User: A tyrosine sits on a strand of this target, a DUF5004 domain-containing protein from Salegentibacter, with an acidic residue two places away on either side. I have a 63-residue minibinder for that site.

Target: MIKIFNLRKTFFAAGLMLLLGSCEPSNDDIAAVNISQTNLTVIDRDAMVGEWQLTTMQADTLVDLNGDGLGHVNILEETTCFDTMGITFNEDGTFSTVNSKLDFNYGVNADEFKCLSGRTDHGTWDVENDELILNLEINGEVYTDRKLIDKDTDTFGFDVSKFESSQYVDDPGDSHASHILVLAVEYTRVN

Starting binder: QNLSMSSMTKEEFEDMQKIYKSLEKILEEAKANDGGMSDEDKEILQSILELILDQLLWAQQQQ

A model of the two together, with the target as the first chain:
Amino acid sequence: MIKIFNLRKTFFAAGLMLLLGSCEPSNDDIAAVNISQTNLTVIDRDAMVGEWQLTTMQADTLVDLNGDGLGHVNILEETTCFDTMGITFNEDGTFSTVNSKLDFNYGVNADEFKCLSGRTDHGTWDVENDELILNLEINGEVYTDRKLIDKDTDTFGFDVSKFESSQYVDDPGDSHASHILVLAVEYTRVN
Amino acid sequence: QNLSMSSMTKEEFEDMQKIYKSLEKILEEAKANDGGMSDEDKEILQSILELILDQLLWAQQQQ
């Protein structure tokens, strides 16, 4: 995993620009009340409670993983690898997930892959404005994952940055031509 | 002999946990102080943290 050790060097090279220093929040109540800014969304935490299934994984290109000559931008139309991916948010503040990953590191050809599936995560969750917060425990230590989400009545989704794409499709790109990037995902309420 | 390095040694796992906690502290301090980091760089660092967490979770599943 040479990429991980290179992250420190990249971070130091990029990391010393101040932009837009707001002071510490001295008037949080006023800012929260008076900001009718563009597209500020406050998500009702209770509206997240329930079971959600992954229904969209949008790629940056047409993807043909099943070899039928028909490409789809929604990767879920090309593989069953993600069919069990879902998340349950419980009213008591706990959550559970089932996660999968397409891994192109196992083959000798560019289009060879393995589906890693059945990873179950568990922890606590919350919502702050439009940010989903997941707290997980690994070896007695808490890890927090934060996602800016877009929610509708029965769906929520989030953008996937270039740096996050390998969480879903780990494609090193050094074999032939299958540089799949995941751009966005969407979950739909099951109940 | 399998030369696949998809699974992580115990030492690599522990090193990644330390890297995560160090980077997380850097991001928290940058958010709190408005100093030294652009919004774009904060998003990149957040993404890096998510990648490291994903790798830790997969490695834990395989243990």

How do they fit together?

Advisor: Every structure and outcome here is a computational prediction, and none comes from an assay. The tyrosine is the target's Y143, flanked by E141 and D145. Binder helix 1 meets it through Q17, Y20 and K21. Helix 2 runs from the target's F163 and E164, past D145, to a patch around K101 and R119. Each design is compared with the incumbent, the best so far.

User: Would E24L/A32F make a stronger or a weaker candidate?

Advisor: Weaker, it seems, so the starting binder stays. Both positions are in helix 1, and neither holds a steady target contact before or after. The binder shifts, and its K21 loses touch with the target's Y143 and the V142 backbone. The effect may be indirect and can't be assigned to either substitution.

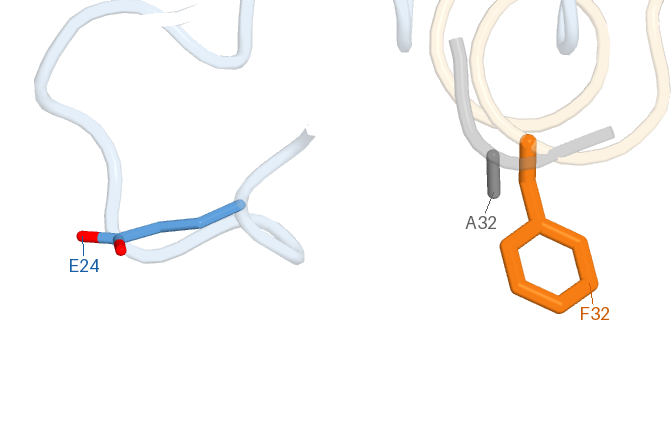
A32F near the target's E24, with the old side chain in gray, the new one in orange and target residues in blue. In every panel, a dashed line is a polar contact in that particular model; some don't hold up in repeat predictions, and the text doesn't count them.

User: Is I48V an upgrade?

Advisor: No, more of a predicted sidegrade, and it isn't kept. Valine trims one carbon from this helix 2 side chain. The pose moves, but neither residue engages the target steadily.

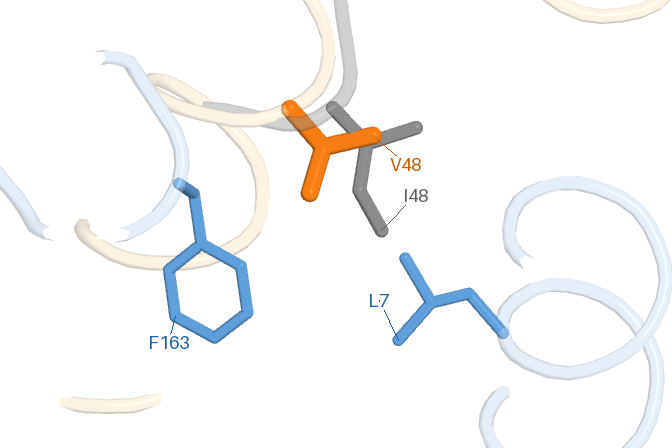
I48V with the target's L7 and F163.

User: True or false: A32N/I48L would boost affinity.

Advisor: False; predicted affinity stays about level, and the incumbent stands. Position 32 still has no lasting partner. In a shifted pose, the binder's L48 reaches the target's F11, outside the main site, but the pair gains nothing evident from this hydrophobic contact.

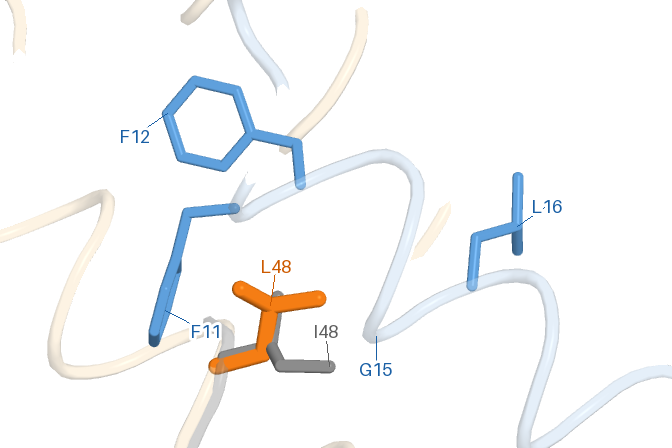
I48L with the target's F11, F12, G15 and L16, the old binder laid onto the new pose.

User: Would W58E be stronger or weaker?

Advisor: Much weaker, by prediction, and it is dropped. The binder's W58, in helix 2, lies across the target's N99, S100, K101, L116, S117 and R119. With glutamate, no reliable binding position emerges. Although K101 and R119 are positive, the patch seems to need a broad ring more than an opposite charge.

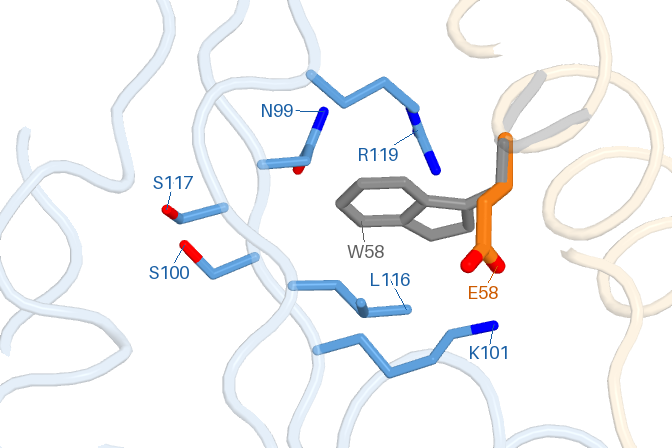
W58E laid onto the earlier design's pose, with the target's N99, S100, K101, L116, S117 and R119.

User: Does D34P count as an upgrade?

Advisor: No, the models suggest a sidegrade, so nothing carries forward. This binder loop position has no steady target contact as either residue. Proline restricts the backbone, which the loop appears to tolerate, though the pose moves.

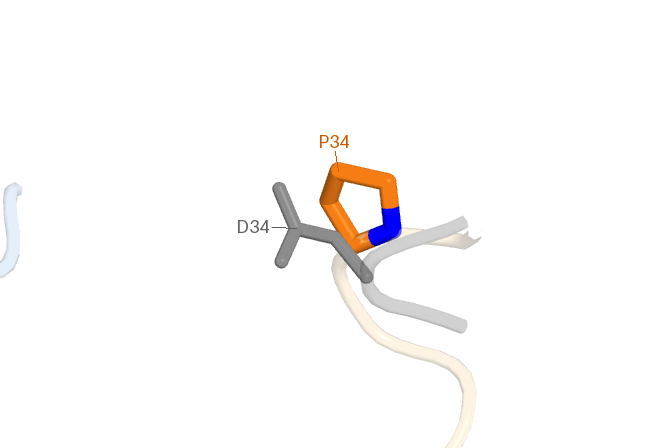
D34P with the old binder laid onto the new pose and no target residue close enough to draw.

User: True or false: Q17D/E50R would raise affinity.

Advisor: True, predicted affinity goes up, and this becomes the incumbent. In helix 2, the binder's E50 forms a salt bridge with the target's K147 but sits beside the like charges of D145 and E164. R50 reverses that, bridging both acids and hydrogen bonding to the R146 backbone, at the price of being near K147. In helix 1, D17 keeps the hydrogen bond Q17 makes to the target's Y143 and also rests against the ring, though close to negative E141.

As the pose shifts, the binder's S47 meets F163 and its Q60 meets I138, while its K21 leaves V142 and Y143. Better charge matching at position 50 is a plausible cause, but the two substitutions aren't separated.

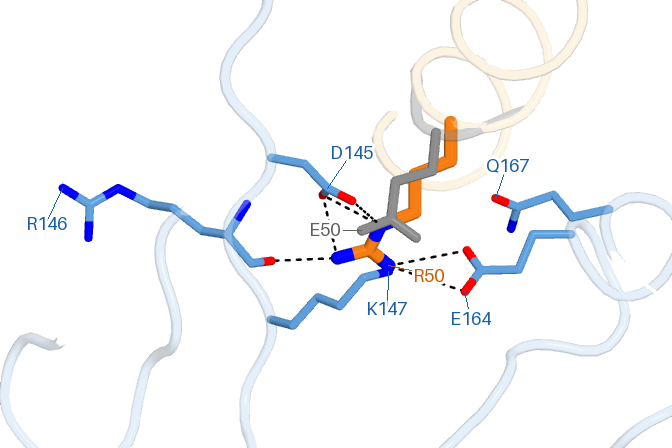
E50R with the target's D145, R146, K147, E164 and Q167.

User: Would Q60L give a stronger or a weaker candidate?

Advisor: Weaker, it seems, so Q60 stays. Near the end of helix 2, glutamine and leucine both lean on the target's I138. Leucine might look the natural partner for isoleucine, and the contacts don't explain the decline.

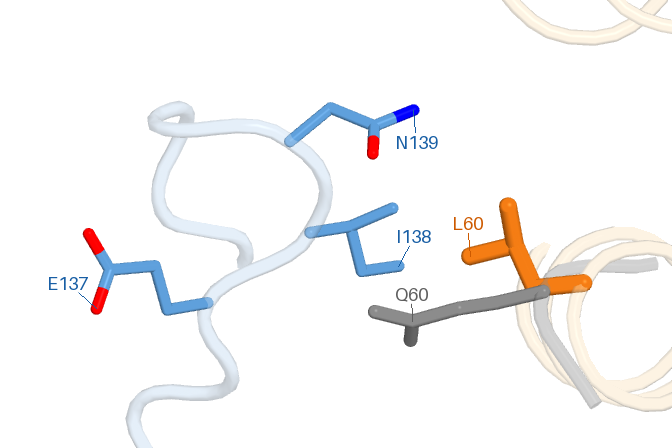
Q60L with the target's E137, I138 and N139.

User: Is D17T/L56A an upgrade?

Advisor: No, a large predicted downgrade, and it is discarded. The binder's T17 still hydrogen bonds to the target's Y143, but no longer rests against it. In helix 2, L56 also touches that ring, whereas A56 reaches nothing. The pose shifts, and the binder's Y20 loses its bond to the T144 backbone. Thinner cover over Y143 may be the cause, with either substitution or both responsible.

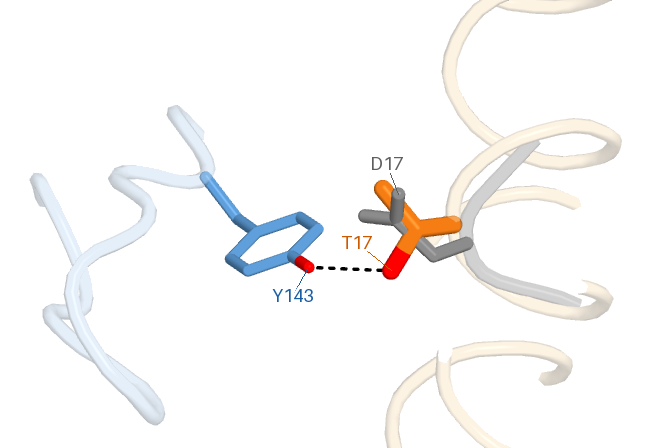
D17T with the target's Y143, the old binder laid onto the new pose.

User: True or false: R50K would boost affinity.

Advisor: False; computed affinity goes down, so R50 remains. Lysine keeps the salt bridges to the target's D145 and E164 and the bond to the R146 backbone, but leans on E164 instead of D145. The binder's I44 also loses F163, and its L51 loses E164. Charge alone seems insufficient; arginine's longer reach and flat tip may fit better.

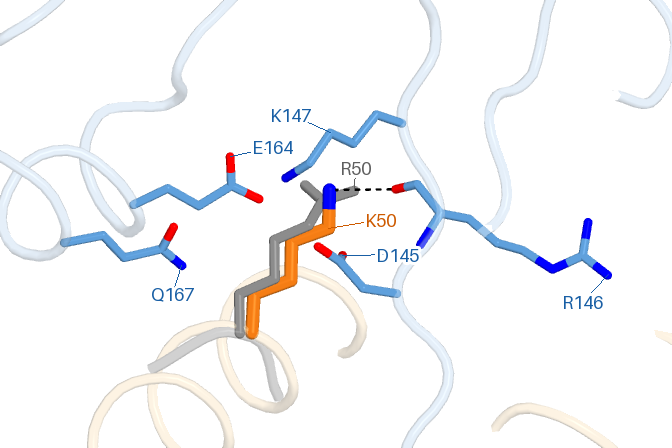
R50K with the target's D145, R146, K147, E164 and Q167.

User: Would the Y20L variant be stronger or weaker?

Advisor: Far weaker, the predictions say, and Y20 stays. This helix 1 tyrosine lies against the target's Y143 and hydrogen bonds to the T144 backbone. Leucine, with no ring or hydroxyl, does neither. The binder shifts and makes some new contacts, but its F13, D17 and K21 lose their links to I138, Y143 and E141, respectively. Y20 probably helps seat the whole helix.

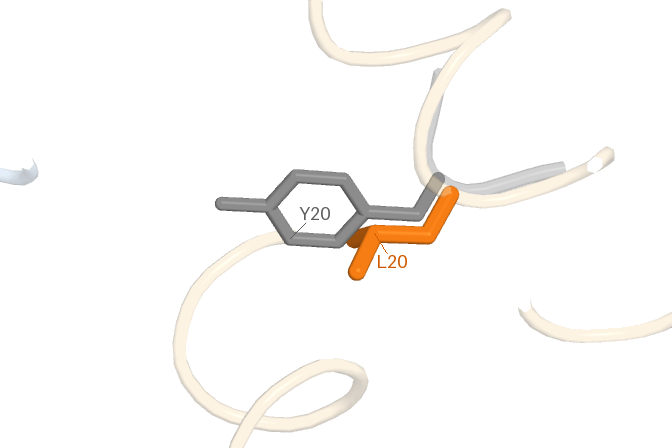
Y20L with the old binder laid onto the new pose and no target residue close enough to draw.

User: Is L53R an upgrade?

Advisor: Yes, a predicted upgrade, and it joins Q17D/E50R in the new incumbent. The binder's L53, in helix 2, touches the target's L136 and Y143. Arginine gives up L136 but stays against Y143, adding a salt bridge to D145 and a hydrogen bond to the T144 backbone. Its long stem and charged tip appear to suit a spot where a ring adjoins an acid. In the adjusted pose, the binder's E43 also reaches the target's S161 and F163.

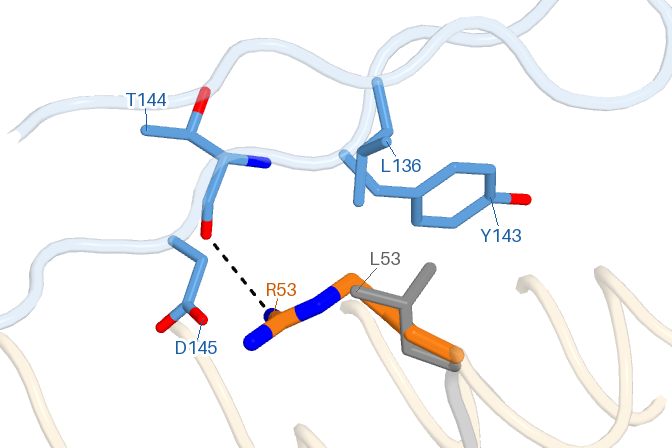
L53R with the target's L136, Y143, T144 and D145, the old binder laid onto the new pose.

User: True or false: S7Y would increase affinity.

Advisor: False; modelled affinity is about level, and the incumbent holds. Position 7 lies in the binder's opening loop, where the large tyrosine finds no more of a steady partner than serine does.

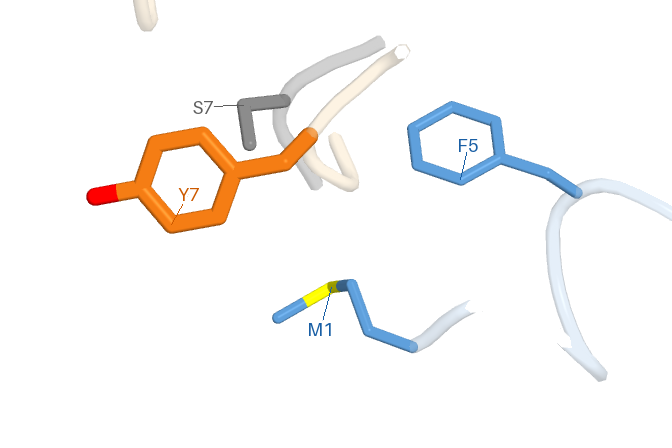
S7Y with the target's M1 and F5, the old binder laid onto the new pose.

User: Would Q1Y/L57A be a stronger or a weaker candidate?

Advisor: Neither; it seems equivalent and isn't adopted. At the binder's tip, Q1 only grazes the target's N105 and Y106, and Y1 has no lasting contact. In helix 2, L57 touches the target's R119, D121 and I138, while A57 keeps only R119. The binder's D17 gains packing against E141 and Y143, but its R53 loses the T144 bond. This pair alone can't show whether the substitutions are harmless or cancel out.

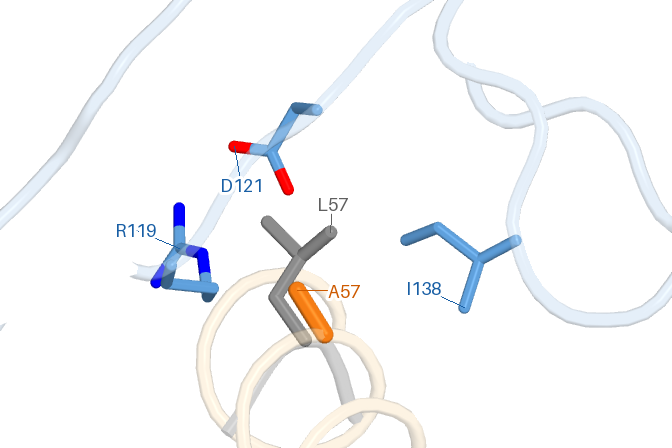
L57A with the target's R119, D121 and I138, the old binder laid onto the new pose.

User: Is D54S an upgrade?

Advisor: No, a sidegrade in the models, so D54 stays. This helix 2 aspartate forms salt bridges with the target's K101 and R119 and touches Q167. Serine merely brushes R119 and Q167, while the binder shifts and its L51 picks up Q167. The bridges may be worth little overall, since charged groups must shed water to pair.

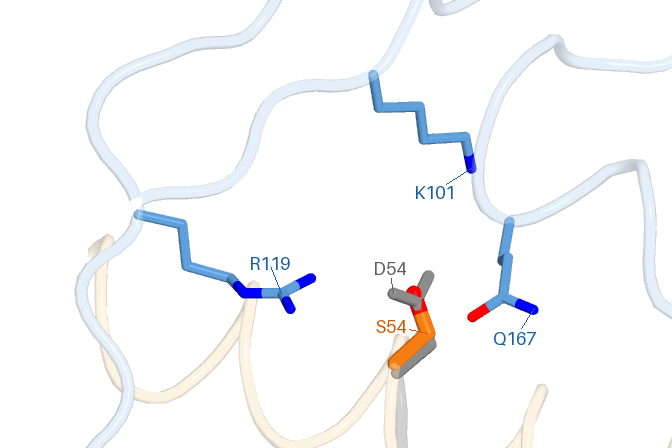
D54S with the target's K101, R119 and Q167.

User: True or false: M5Y/W58Q would boost affinity.

Advisor: False; predicted affinity falls sharply, and the pair is dropped. The binder's M5, in the opening loop, only skims the target's K101 and L116, and Y5 has no steady contact. Q58 retains just R119 from tryptophan's broad footprint. The pose shifts, and the binder's E43 loses S161. Given W58E, the missing ring is the likelier cause, though M5Y may contribute.

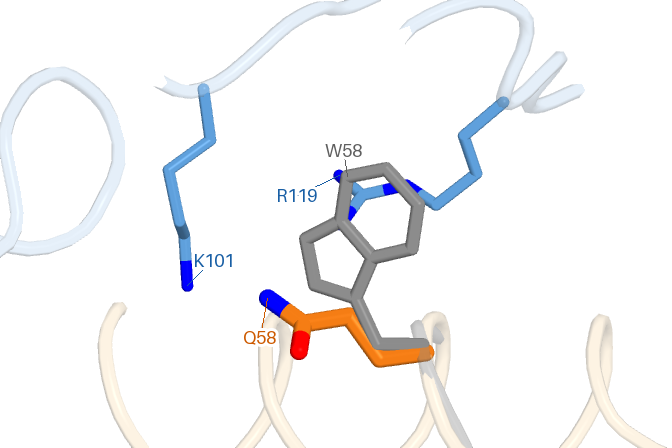
W58Q with the target's K101 and R119, the old binder laid onto the new pose.

User: Would L57A alone be stronger or weaker?

Advisor: Neither; it again seems equivalent, and L57 stays. Alanine keeps the target's R119 and loses D121 and I138. The binder shifts, its R53 losing the T144 bond while its R50 backbone bonds to Q167. Leucine's bulk therefore looks dispensable, even without Q1Y.

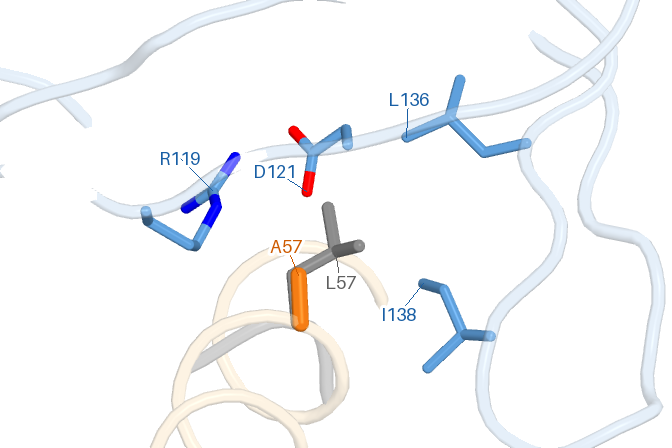
L57A with the target's R119, D121, L136 and I138.

User: Is Y20K/R50H an upgrade?

Advisor: No, a steep predicted downgrade, so the incumbent stands. The binder's K20 loses the tyrosine's contact with the target's Y143. H50, shorter than arginine and usually neutral, gives up D145, E164 and the R146 backbone for a hydrogen bond to Q167. The pose moves, and the binder's F13 comes away from N139, E141 and Y143. Y20L and R50K suggest both positions are sensitive, but their shares here are unknown.

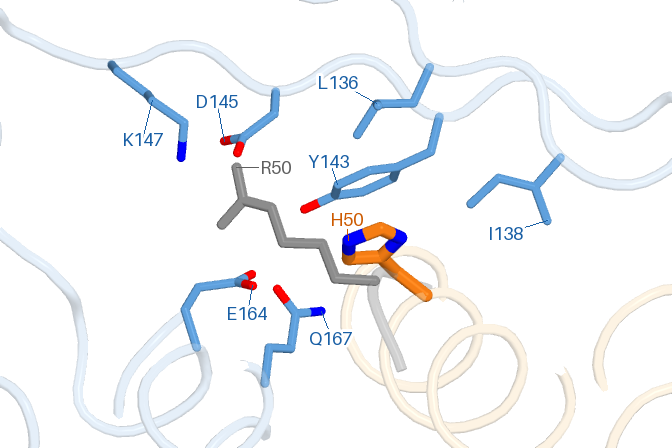
R50H with the target's L136, I138, Y143, D145, K147, E164 and Q167.

User: True or false: F13Y/E43Q would raise affinity.

Advisor: False; computed affinity drops a long way, and neither is kept. In helix 1, F13 nestles against the target's N139, E141 and Y143, whereas Y13 makes only a hydrogen bond to N139. In helix 2, E43 bonds to the target's S161 and touches F163, and Q43 does neither. The binder's Q60 also loses its bond to the N139 backbone. These modest chemical changes seem to loosen separate parts of the interface, and either could dominate.

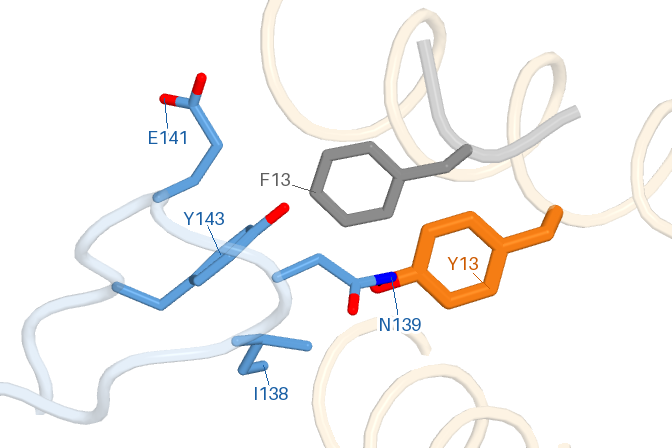
F13Y with the target's I138, N139, E141 and Y143.

User: Which design comes out best overall?

Advisor: The one carrying Q17D/E50R/L53R. It is predicted to bind far better than the start, with a confidently modelled interface.

Final binder: QNLSMSSMTKEEFEDMDKIYKSLEKILEEAKANDGGMSDEDKEILQSILRLIRDQLLWAQQQQ

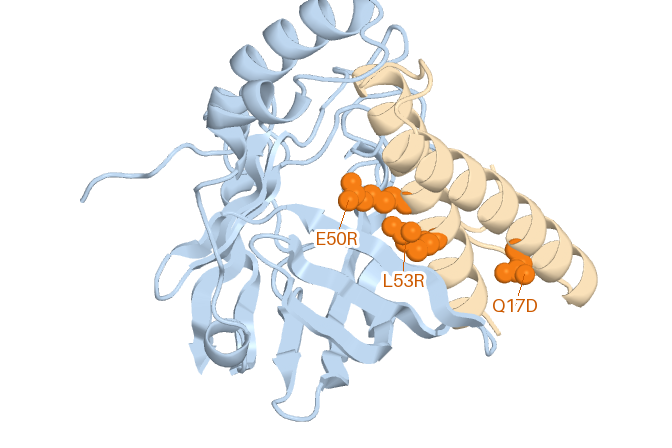
The whole final complex, with the target in pale blue, the binder in pale orange and side chains that differ from the start as orange spheres.

User: What does this target want from a binder?

Advisor: The predictions favor tryptophan at binder position 58, spread over the target's K101, L116 and R119 patch, and tyrosine at 20, against the target's Y143. They favor arginine at 50, bridging the target's D145 and E164, and arginine at 53, spanning Y143 and D145.

They also support keeping the binder's F13, D17 and L56 around Y143, and its E43 beside S161 and F163, although that evidence comes from paired substitutions. Glutamine is preferred to leucine at 60. The binder's D54 and L57 tolerate smaller residues, and changes at its positions 7, 34 and 48 bring no gain.

Avoid removing the rings at 20 and 58 or shortening the arginine at 50. Don't judge by salt bridges alone: D54S loses them at no evident predicted cost, while R50K keeps them and fares worse.